User: The target is a porin family protein from Alkalicaulis satelles.

Target sequence: MKMLLSASAAMAVLSGGAYAQISQAYVGLGGSRVDADDVNLNAFNVRLGADLNEFFAIEGEGLIGVGDDTAGGVKVKLNYGVAGFVRARAPLGDGFSVHARAGFGWLEAEATAGGMTMSEDESGFGYGAGAEWMFAGPNGLRFDYTRYNMFDDINVWTVSYVRRF

Starting nanobody, numbered sequentially: QVQLVESGGGLVQAGGSLRLSCAASGFPIALYYTHWYRQAPGKEREWVAAIRFPGSKTHYADSVKGRFTISRDNAKNTVYLQMNSLKPEDTAVYYCNVQSFGRSRNRKDYWGQGTQVTVSA

Modelled complex:
Amino acid sequence: MKMLLSASAAMAVLSGGAYAQISQAYVGLGGSRVDADDVNLNAFNVRLGADLNEFFAIEGEGLIGVGDDTAGGVKVKLNYGVAGFVRARAPLGDGFSVHARAGFGWLEAEATAGGMTMSEDESGFGYGAGAEWMFAGPNGLRFDYTRYNMFDDINVWTVSYVRRF
Amino acid sequence: QVQLVESGGGLVQAGGSLRLSCAASGFPIALYYTHWYRQAPGKEREWVAAIRFPGSKTHYADSVKGRFTISRDNAKNTVYLQMNSLKPEDTAVYYCNVQSFGRSRNRKDYWGQGTQVTVSA
């Protein structure tokens, strides 16, 4: 059964248990490039986050695969991914900041060869670093590099729009 | 039906070479992680080498690194183990194993019958 959640409802749930300590919630929408060995895949990226204080945040992230790639006679496609992270950030001034994050992800992929399709999922530790530029009030751009220890290690590059509330 | 057949074993003198084959039928071997294992008499089975899909990333046990090379030929639906600079301690039955990628609940795990490799001093 699919549940339909609005962005407002999701943010209310994220902030409810830590109201006095959470000063901002944020969302992100963007695109990701998923690189694994000989395979390069694109994905749509959705992120929800909540600041715990000025330094740390928790965030969840979803990937929805777009298209496919072929390597070694095998067509590979990312179905979806979800991940959770703790994020630590350091401001640099003028709306710029850098951050690191660590967490855990779950991805599902498909492979097709010889008319046969198999799908598999894997989970693993994820970690990365990035930068954020809040260029217009609550609006910004964010760049991330994330490495996951799954499917023989994958690298994910993300560019996203950020909106803080 | 699904089958893995190892071949290429035999008797060889120390310093010699052998090429083992693992031929798959009933499924495309390219969709699986393929491993070679070996078991010497009276010892536990030990992992030797692996080739991952979809690319060609390879991994080796320290005891064989630099001497053994695993490869895959998708057109022949076969995985190979080239064994060079063989030593008497490489004497064992060598097994081919394939596993589905990821950790799905429907994970498949197939083994071949094994092929004997004997390295004489």
């Amino acid at each position: 059964m699919k549940m339909l959640l609005s962005a407002s409802a999701a943010m209310a749930v994220l902030s409810g248990g830590a109201y006095a300590q959470i000063s901002q919630a944020y969302v992100g929408l963007g695109g990701s490039r998923v690189d694994a060995d000989d395979v390069n895949l694109n994905a749509f990226n959705v992120r929800l986050g909540a600041d715990l204080n000025e330094f740390f945040a928790i965030e969840g992230e979803g990937l929805i695969g777009v298209g496919d790639d072929t390597a070694g006679g095998v067509k590979v496609k990312l179905n979806y991914g979800v991940a959770g992270f703790v994020r630590a950030r350091a401001p640099l001034g003028d709306g710029f900041s850098v951050h690191a994050r660590a967490g855990f992800g779950w991805l599902e992929a498909e492979a097709t060869a010889g008319g046969m399709t198999m799908s598999e999922d894997e989970s693993g530790f994820g970690y990365g670093a990035g930068a954020e530029w809040m260029f217009a009030g609550p609006n910004g751009l964010r760049f991330d590099y994330t490495r996951y220890n799954m499917f023989d290690d994958i690298n994910v590059w993300t560019v996203s729009y950020v909106r803080r509330f | 039906q699904v089958q893995l057949v190892e071949s290429g074993g035999g008797l060889v003198q120390a310093g010699g070479s052998l090429r083992l084959s693992c031929a798959a039928s009933g499924f495309p071997i390219a969709l699986y992680y393929t491993h070679w294992y070996r078991q010497a008499p009276g010892k536990e089975r030990e992992w030797v080498a692996a080739i991952r899909f979809p690319g060609s990333k390879t991994h080796y046990a320290d005891s064989v690194k630099g001497r053994f090379t695993i490869s895959r030929d998708n057109a022949k639906n076969t995985v190979y183990l080239q064994m060079n600079s063989l030593k008497p301690e490489d004497t064992a039955v060598y097994y081919c194993n394939v596993q589905s990628f990821g950790r799905s609940r429907n994970r498949k795990d197939y083994w071949g019958q094994g092929t004997q490799v004997t390295v004489s001093a």

All structures and binding effects discussed here are computed, and none has been measured.

The first variant is P28F+G102S. In the binder's CDR1, P28 rests against target A113 and M116, while G102 in CDR3 grazes E120, D121, E122 and F151. What happens?

Model: It ranks worse, with no reliable binding pose. Proline restricts a backbone and glycine frees it, so either substitution could disturb its loop.

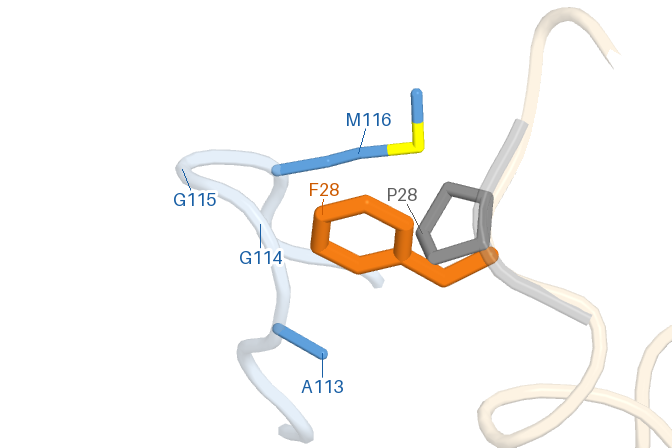
P28F on the earlier pose near target A113 and M116, with the old side chain gray, the new one orange and target residues blue. Dashes in these pictures mark polar contacts in a single prediction; the text goes by what most predictions agree on, which may be fewer bonds.

User: What about L31Q+F53Y? L31 touches target V74, A111, A113 and M118, and F53 in CDR2 shares V74 and A111.

Model: Predicted affinity falls, and the binder cannot be placed with confidence. Both substitutions bring polar groups to a nonpolar patch, which probably offers little to replace their hydrogen bonds with water.

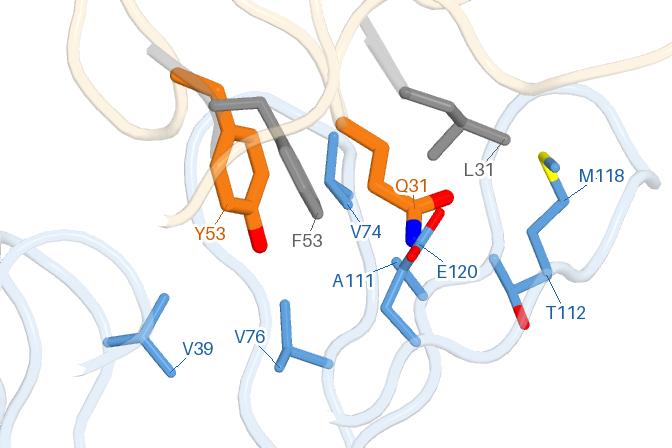
L31Q+F53Y beside target V74, A111 and M118.

User: Next is A30I+F101Y. A30 brushes target V74, and F101 in CDR3 lies across A109, A111, M118, E120 and F151.

Model: The ranking is about the same, so the starting design remains the current lead. The pose shifts: Y101 meets target E122 and F151, while I30 only skims the patch around V74. Binder F27 gains M118, P28 trades A113 and M116 for A111 and M118, and L31 loses V74. Gains and losses may cancel.

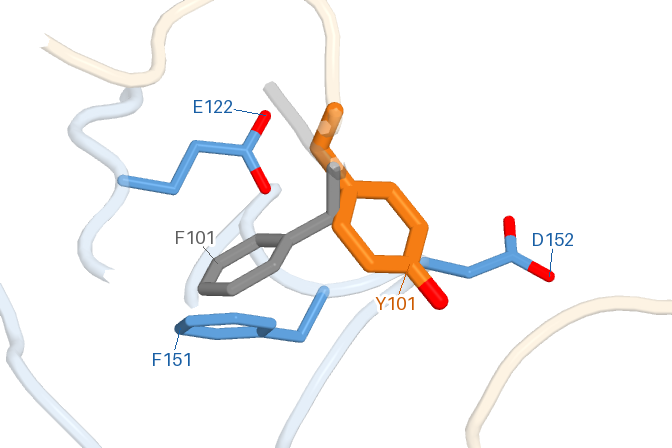
F101Y near target E122, F151 and D152, with the old binder laid onto the new pose.

User: How does L31H+F101I fare? Both original residues contact target A111 and M118.

Model: It is predicted to bind more weakly and has no dependable pose. Histidine is more polar than leucine, and isoleucine lacks phenylalanine's broad face, so either could loosen the nonpolar contact.

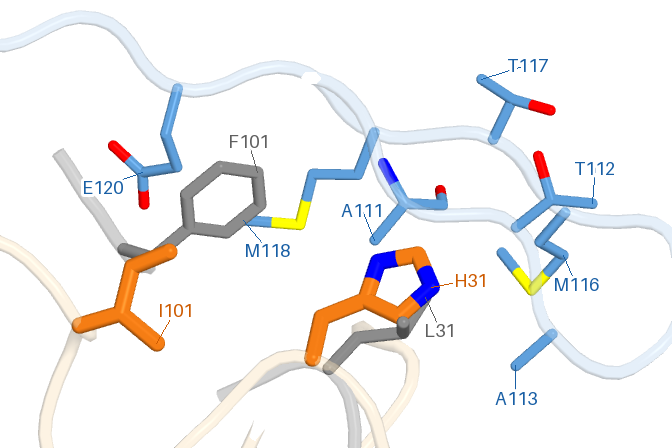
L31H+F101I near target A111, M118 and E120.

User: And G55H+S100G? G55 in CDR2 lightly touches target D38, as S100 in CDR3 does M118 and E120.

Model: The predicted effect is negative, and the pose becomes uncertain. Such faint contacts explain little, though removing one glycine and adding another could reshape the loops.

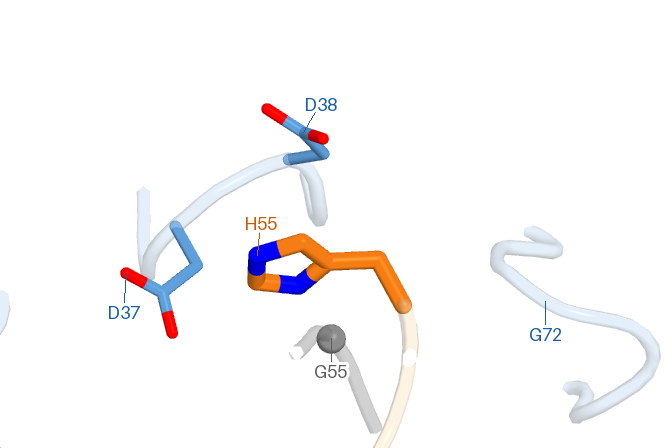
G55H beside target D37, D38 and G72.

User: G55L+F101Y again replaces the glycine near target D38 and the ring spanning A109 to F151. What follows?

Model: This ranks worse, without a convincing pose. Since F101Y is tolerated alongside A30I, suspicion falls on G55L. Position 55 may need glycine's small size or flexibility, although neither replacement there is tested alone.

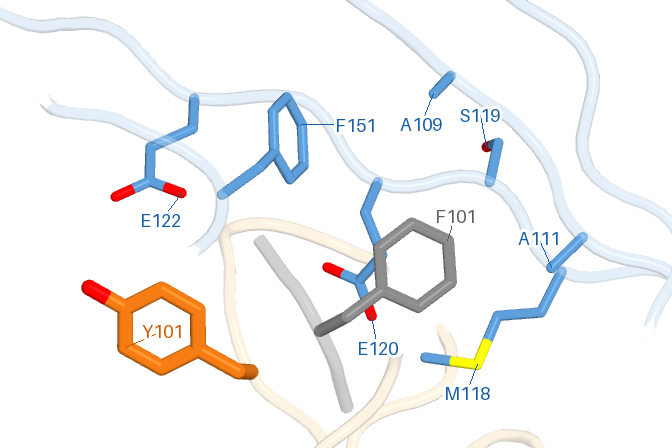
F101Y among target A109, M118, E120 and F151.

User: What does L31N+F101M do to the pair that shares target A111 and M118?

Model: Predicted affinity drops, and no trustworthy pose emerges. Asparagine is short and polar, while methionine replaces a rigid ring with a flexible chain. Either may cover the target's strands less well.

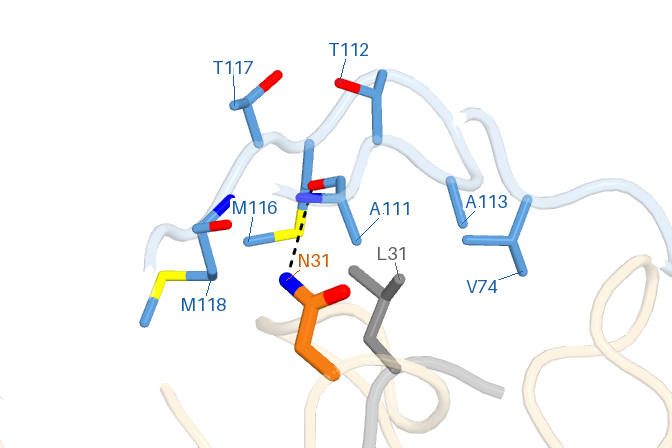
L31N near target V74, A111, A113 and M118.

User: Consider P28Y+F101I, replacing the proline against target A113 and M116 and the ring beside F151.

Model: Weaker binding is predicted, with the binder's placement unresolved. A bulky residue at 28 and the lost ring at 101 are both plausible causes, and they cannot be separated here.

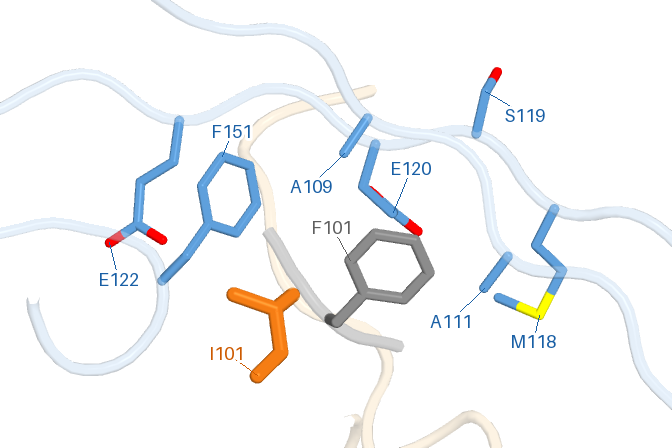
F101I on the earlier pose, near target A109, M118 and F151.

User: L31M+F53M puts methionine at two positions touching target V74 and A111. What is the result?

Model: It ranks worse and yields no credible pose. Both side chains remain nonpolar, which suggests that shape or rigidity also matters at one or both positions.

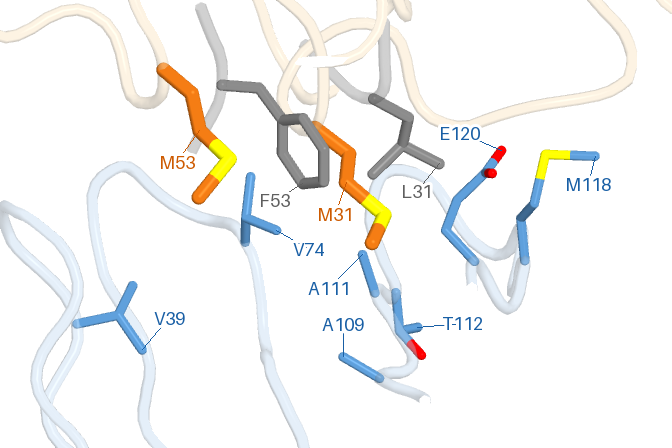
L31M+F53M near target V74, A111 and M118.

User: What about S100Y+F101W? S100 grazes target M118 and E120, and F101 covers those along with A109, A111 and F151.

Model: This variant is predicted to bind more tightly and becomes the current lead. Y100 settles against target M118 and E120, and W101 against A109, E110, E120 and F151. Binder S104 gains hydrogen bonds to D121 and P54 reaches A71, though L31 loses V74. The larger rings probably bury more of the strand surface, but they share the credit.

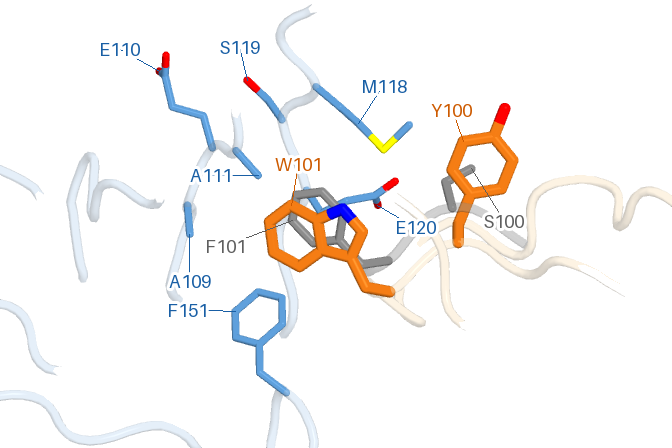
S100Y+F101W among target A109, M118, E120 and F151.

User: Then comes Y100N+R103L. Y100 leans on target M118 and E120, while R103 in CDR3 forms a salt bridge with E122.

Model: The predicted effect is negative. N100 only brushes target E120, and L103 makes faint contact from E120 to E122. Binder W101 also loses E110, P28 loses A113 and P54 loses A71. Giving up both a ring and a positive charge likely suits this acidic stretch poorly.

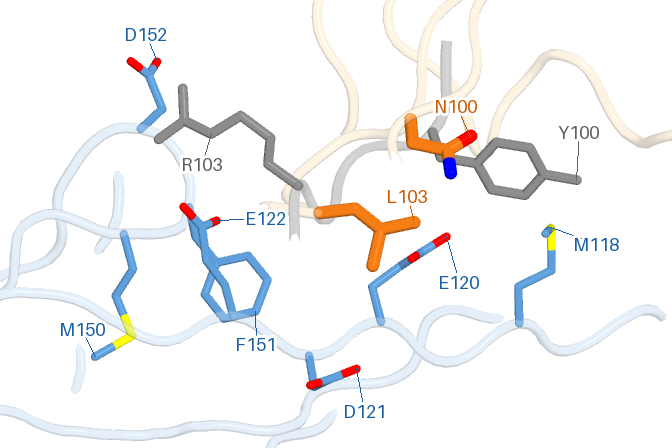
Y100N+R103L near target M118, E120 and E122.

User: How about L31F+D109N? In the current lead, L31 touches target A111, T112, A113, M116 and M118. Binder D109, in CDR3, has no lasting target contact.

Model: Predicted affinity rises, and both substitutions carry forward. F31 keeps the same partners, and N109 still has none. Binder R52 gains a salt bridge with target D37, Y100 a hydrogen bond with E120, and W101 contact with A111, while P28, Y32 and P54 lose some contact. The ring may fill the patch better, and removing a negative charge may ease repulsion from this acidic surface.

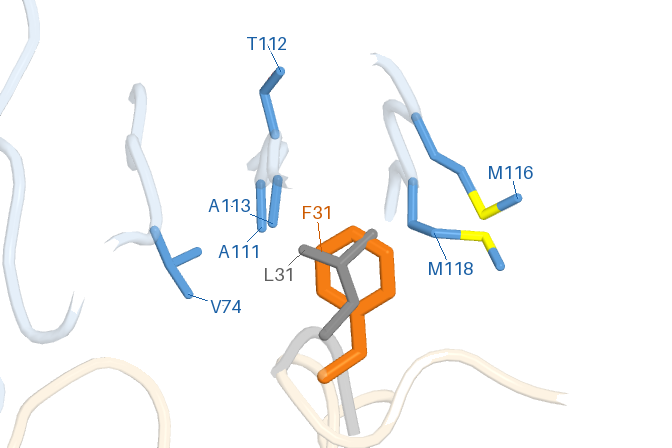
L31F beside target A111, A113, M116 and M118.

User: Next is P54M+W101Y. P54 in CDR2 sits against target V74 and V76, and W101 against A109, A111, M118, E120 and F151.

Model: It ranks far worse than the current lead, with no reliable pose. Losing proline may unsettle CDR2, and tyrosine offers less surface than tryptophan. Either or both could be responsible.

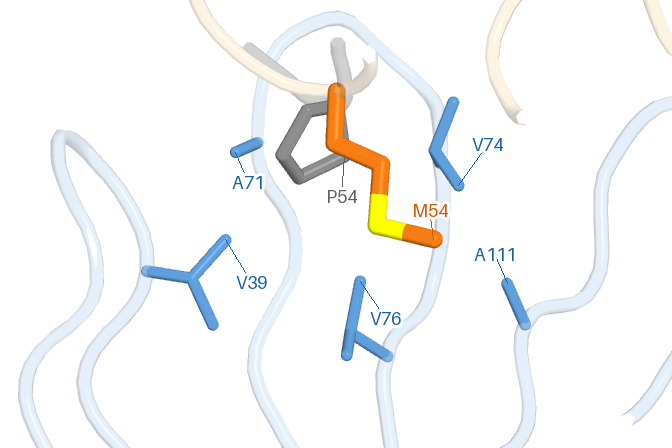
P54M near target V39, V74 and V76.

User: And F31L+R103K? F31 covers the target patch from A111 to M118. R103 lies against E122, with its backbone hydrogen-bonded to E120.

Model: The variant is predicted to bind more weakly. L31 retains target A111, A113 and M118 but loses T112 and M116. K103 forms a salt bridge with E122 but lacks the backbone bond, and binder P54 regains V39. Reduced coverage at 31 is a plausible cause, though the lysine may contribute.

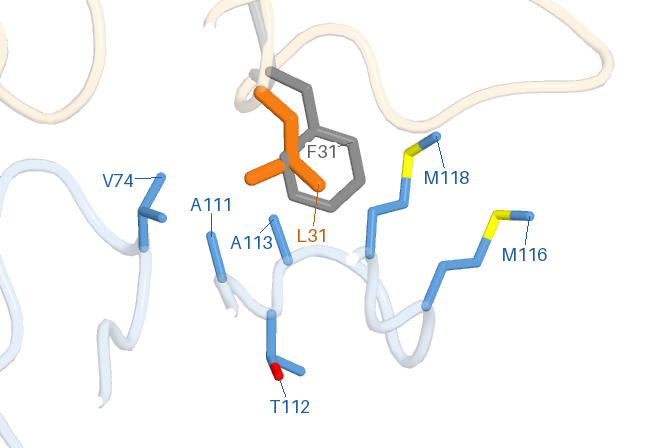
F31L near target A111, T112, M116 and M118.

User: What happens with S56G+R107G? The backbone of S56 in CDR2 hydrogen-bonds to target D38, and R107 in CDR3 forms a salt bridge with E122.

Model: It ranks better and takes over as the current lead. Neither glycine holds a steady target contact, but binder F27 gains M116 and M118, and W101 regains E110. The contacts at the substituted positions do not explain the gain. Added flexibility may let the loops seat better.

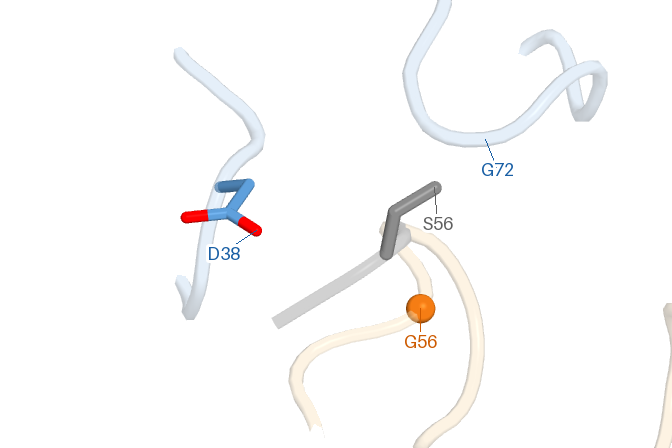
S56G beside target D38 and G72.

User: What about F27Y+R52I? F27 in CDR1 rests on target M116 and M118, and R52 in CDR2 forms salt bridges with D37 and D152.

Model: Predicted affinity falls. Y27 keeps both methionines, whereas I52 merely skims target D37. The lost charge pairing is the likelier cause, although a cost from tyrosine's hydroxyl cannot be excluded.

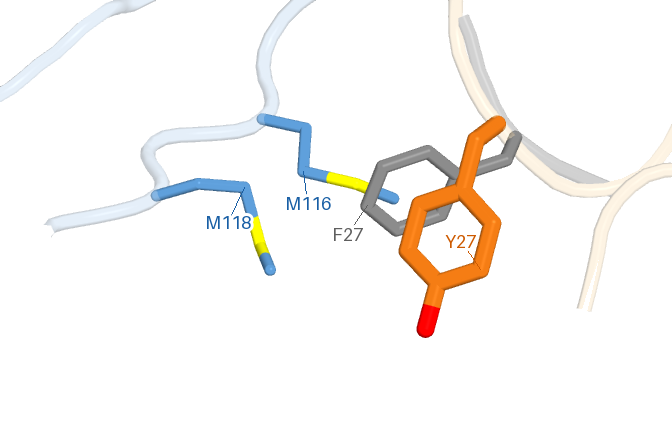
F27Y beside target M116 and M118.

User: Which design ranks best overall?

Model: The one carrying L31F+S56G+S100Y+F101W+R107G+D109N. It ranks far better than the start, and its interface is predicted with confidence.

Final sequence: QVQLVESGGGLVQAGGSLRLSCAASGFPIAFYYTHWYRQAPGKEREWVAAIRFPGGKTHYADSVKGRFTISRDNAKNTVYLQMNSLKPEDTAVYYCNVQYWGRSRNGKNYWGQGTQVTVSA

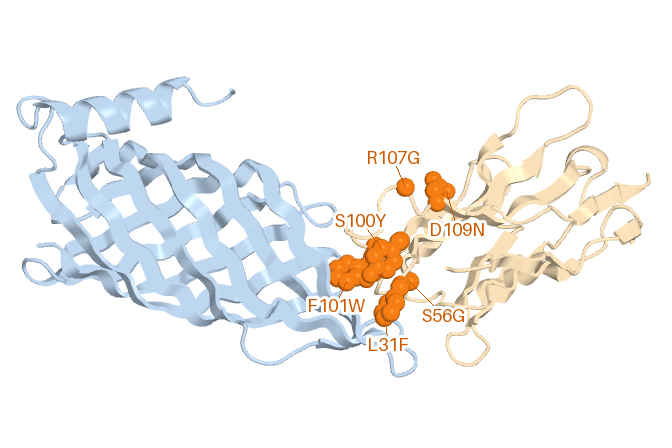
The final complex, with the target pale blue, the binder pale orange and side chains that differ from the start as orange spheres.

User: What does this target want from a binder?

Model: The predictions favor broad rings over its exposed strands. Binder F31 covers target A111, T112, A113, M116 and M118, flanked by F27 and P28 at M116. W101 spans A109 to A111, E120 and F151, while Y100 both touches and hydrogen-bonds to E120. Nonpolar F53 and P54 cover the patch of V39, V74, V76 and A111.

Around that core, they favor well-placed positive charges and hydrogen bonds. Binder R52 pairs with target D37 and D152, K57 with D37, and R103 with E122. S104 hydrogen-bonds to E120, and framework R72 and N74 to the backbone of target G72. Not every salt bridge is needed, as the leading design has glycine at 107.

The predictions argue against polar residues at binder position 31, nonaromatic ones at 101, uncharged ones at 52 or 103, and replacing P28, F53, P54 or G55. Because every variant pairs two substitutions, these preferences for individual positions remain inferences.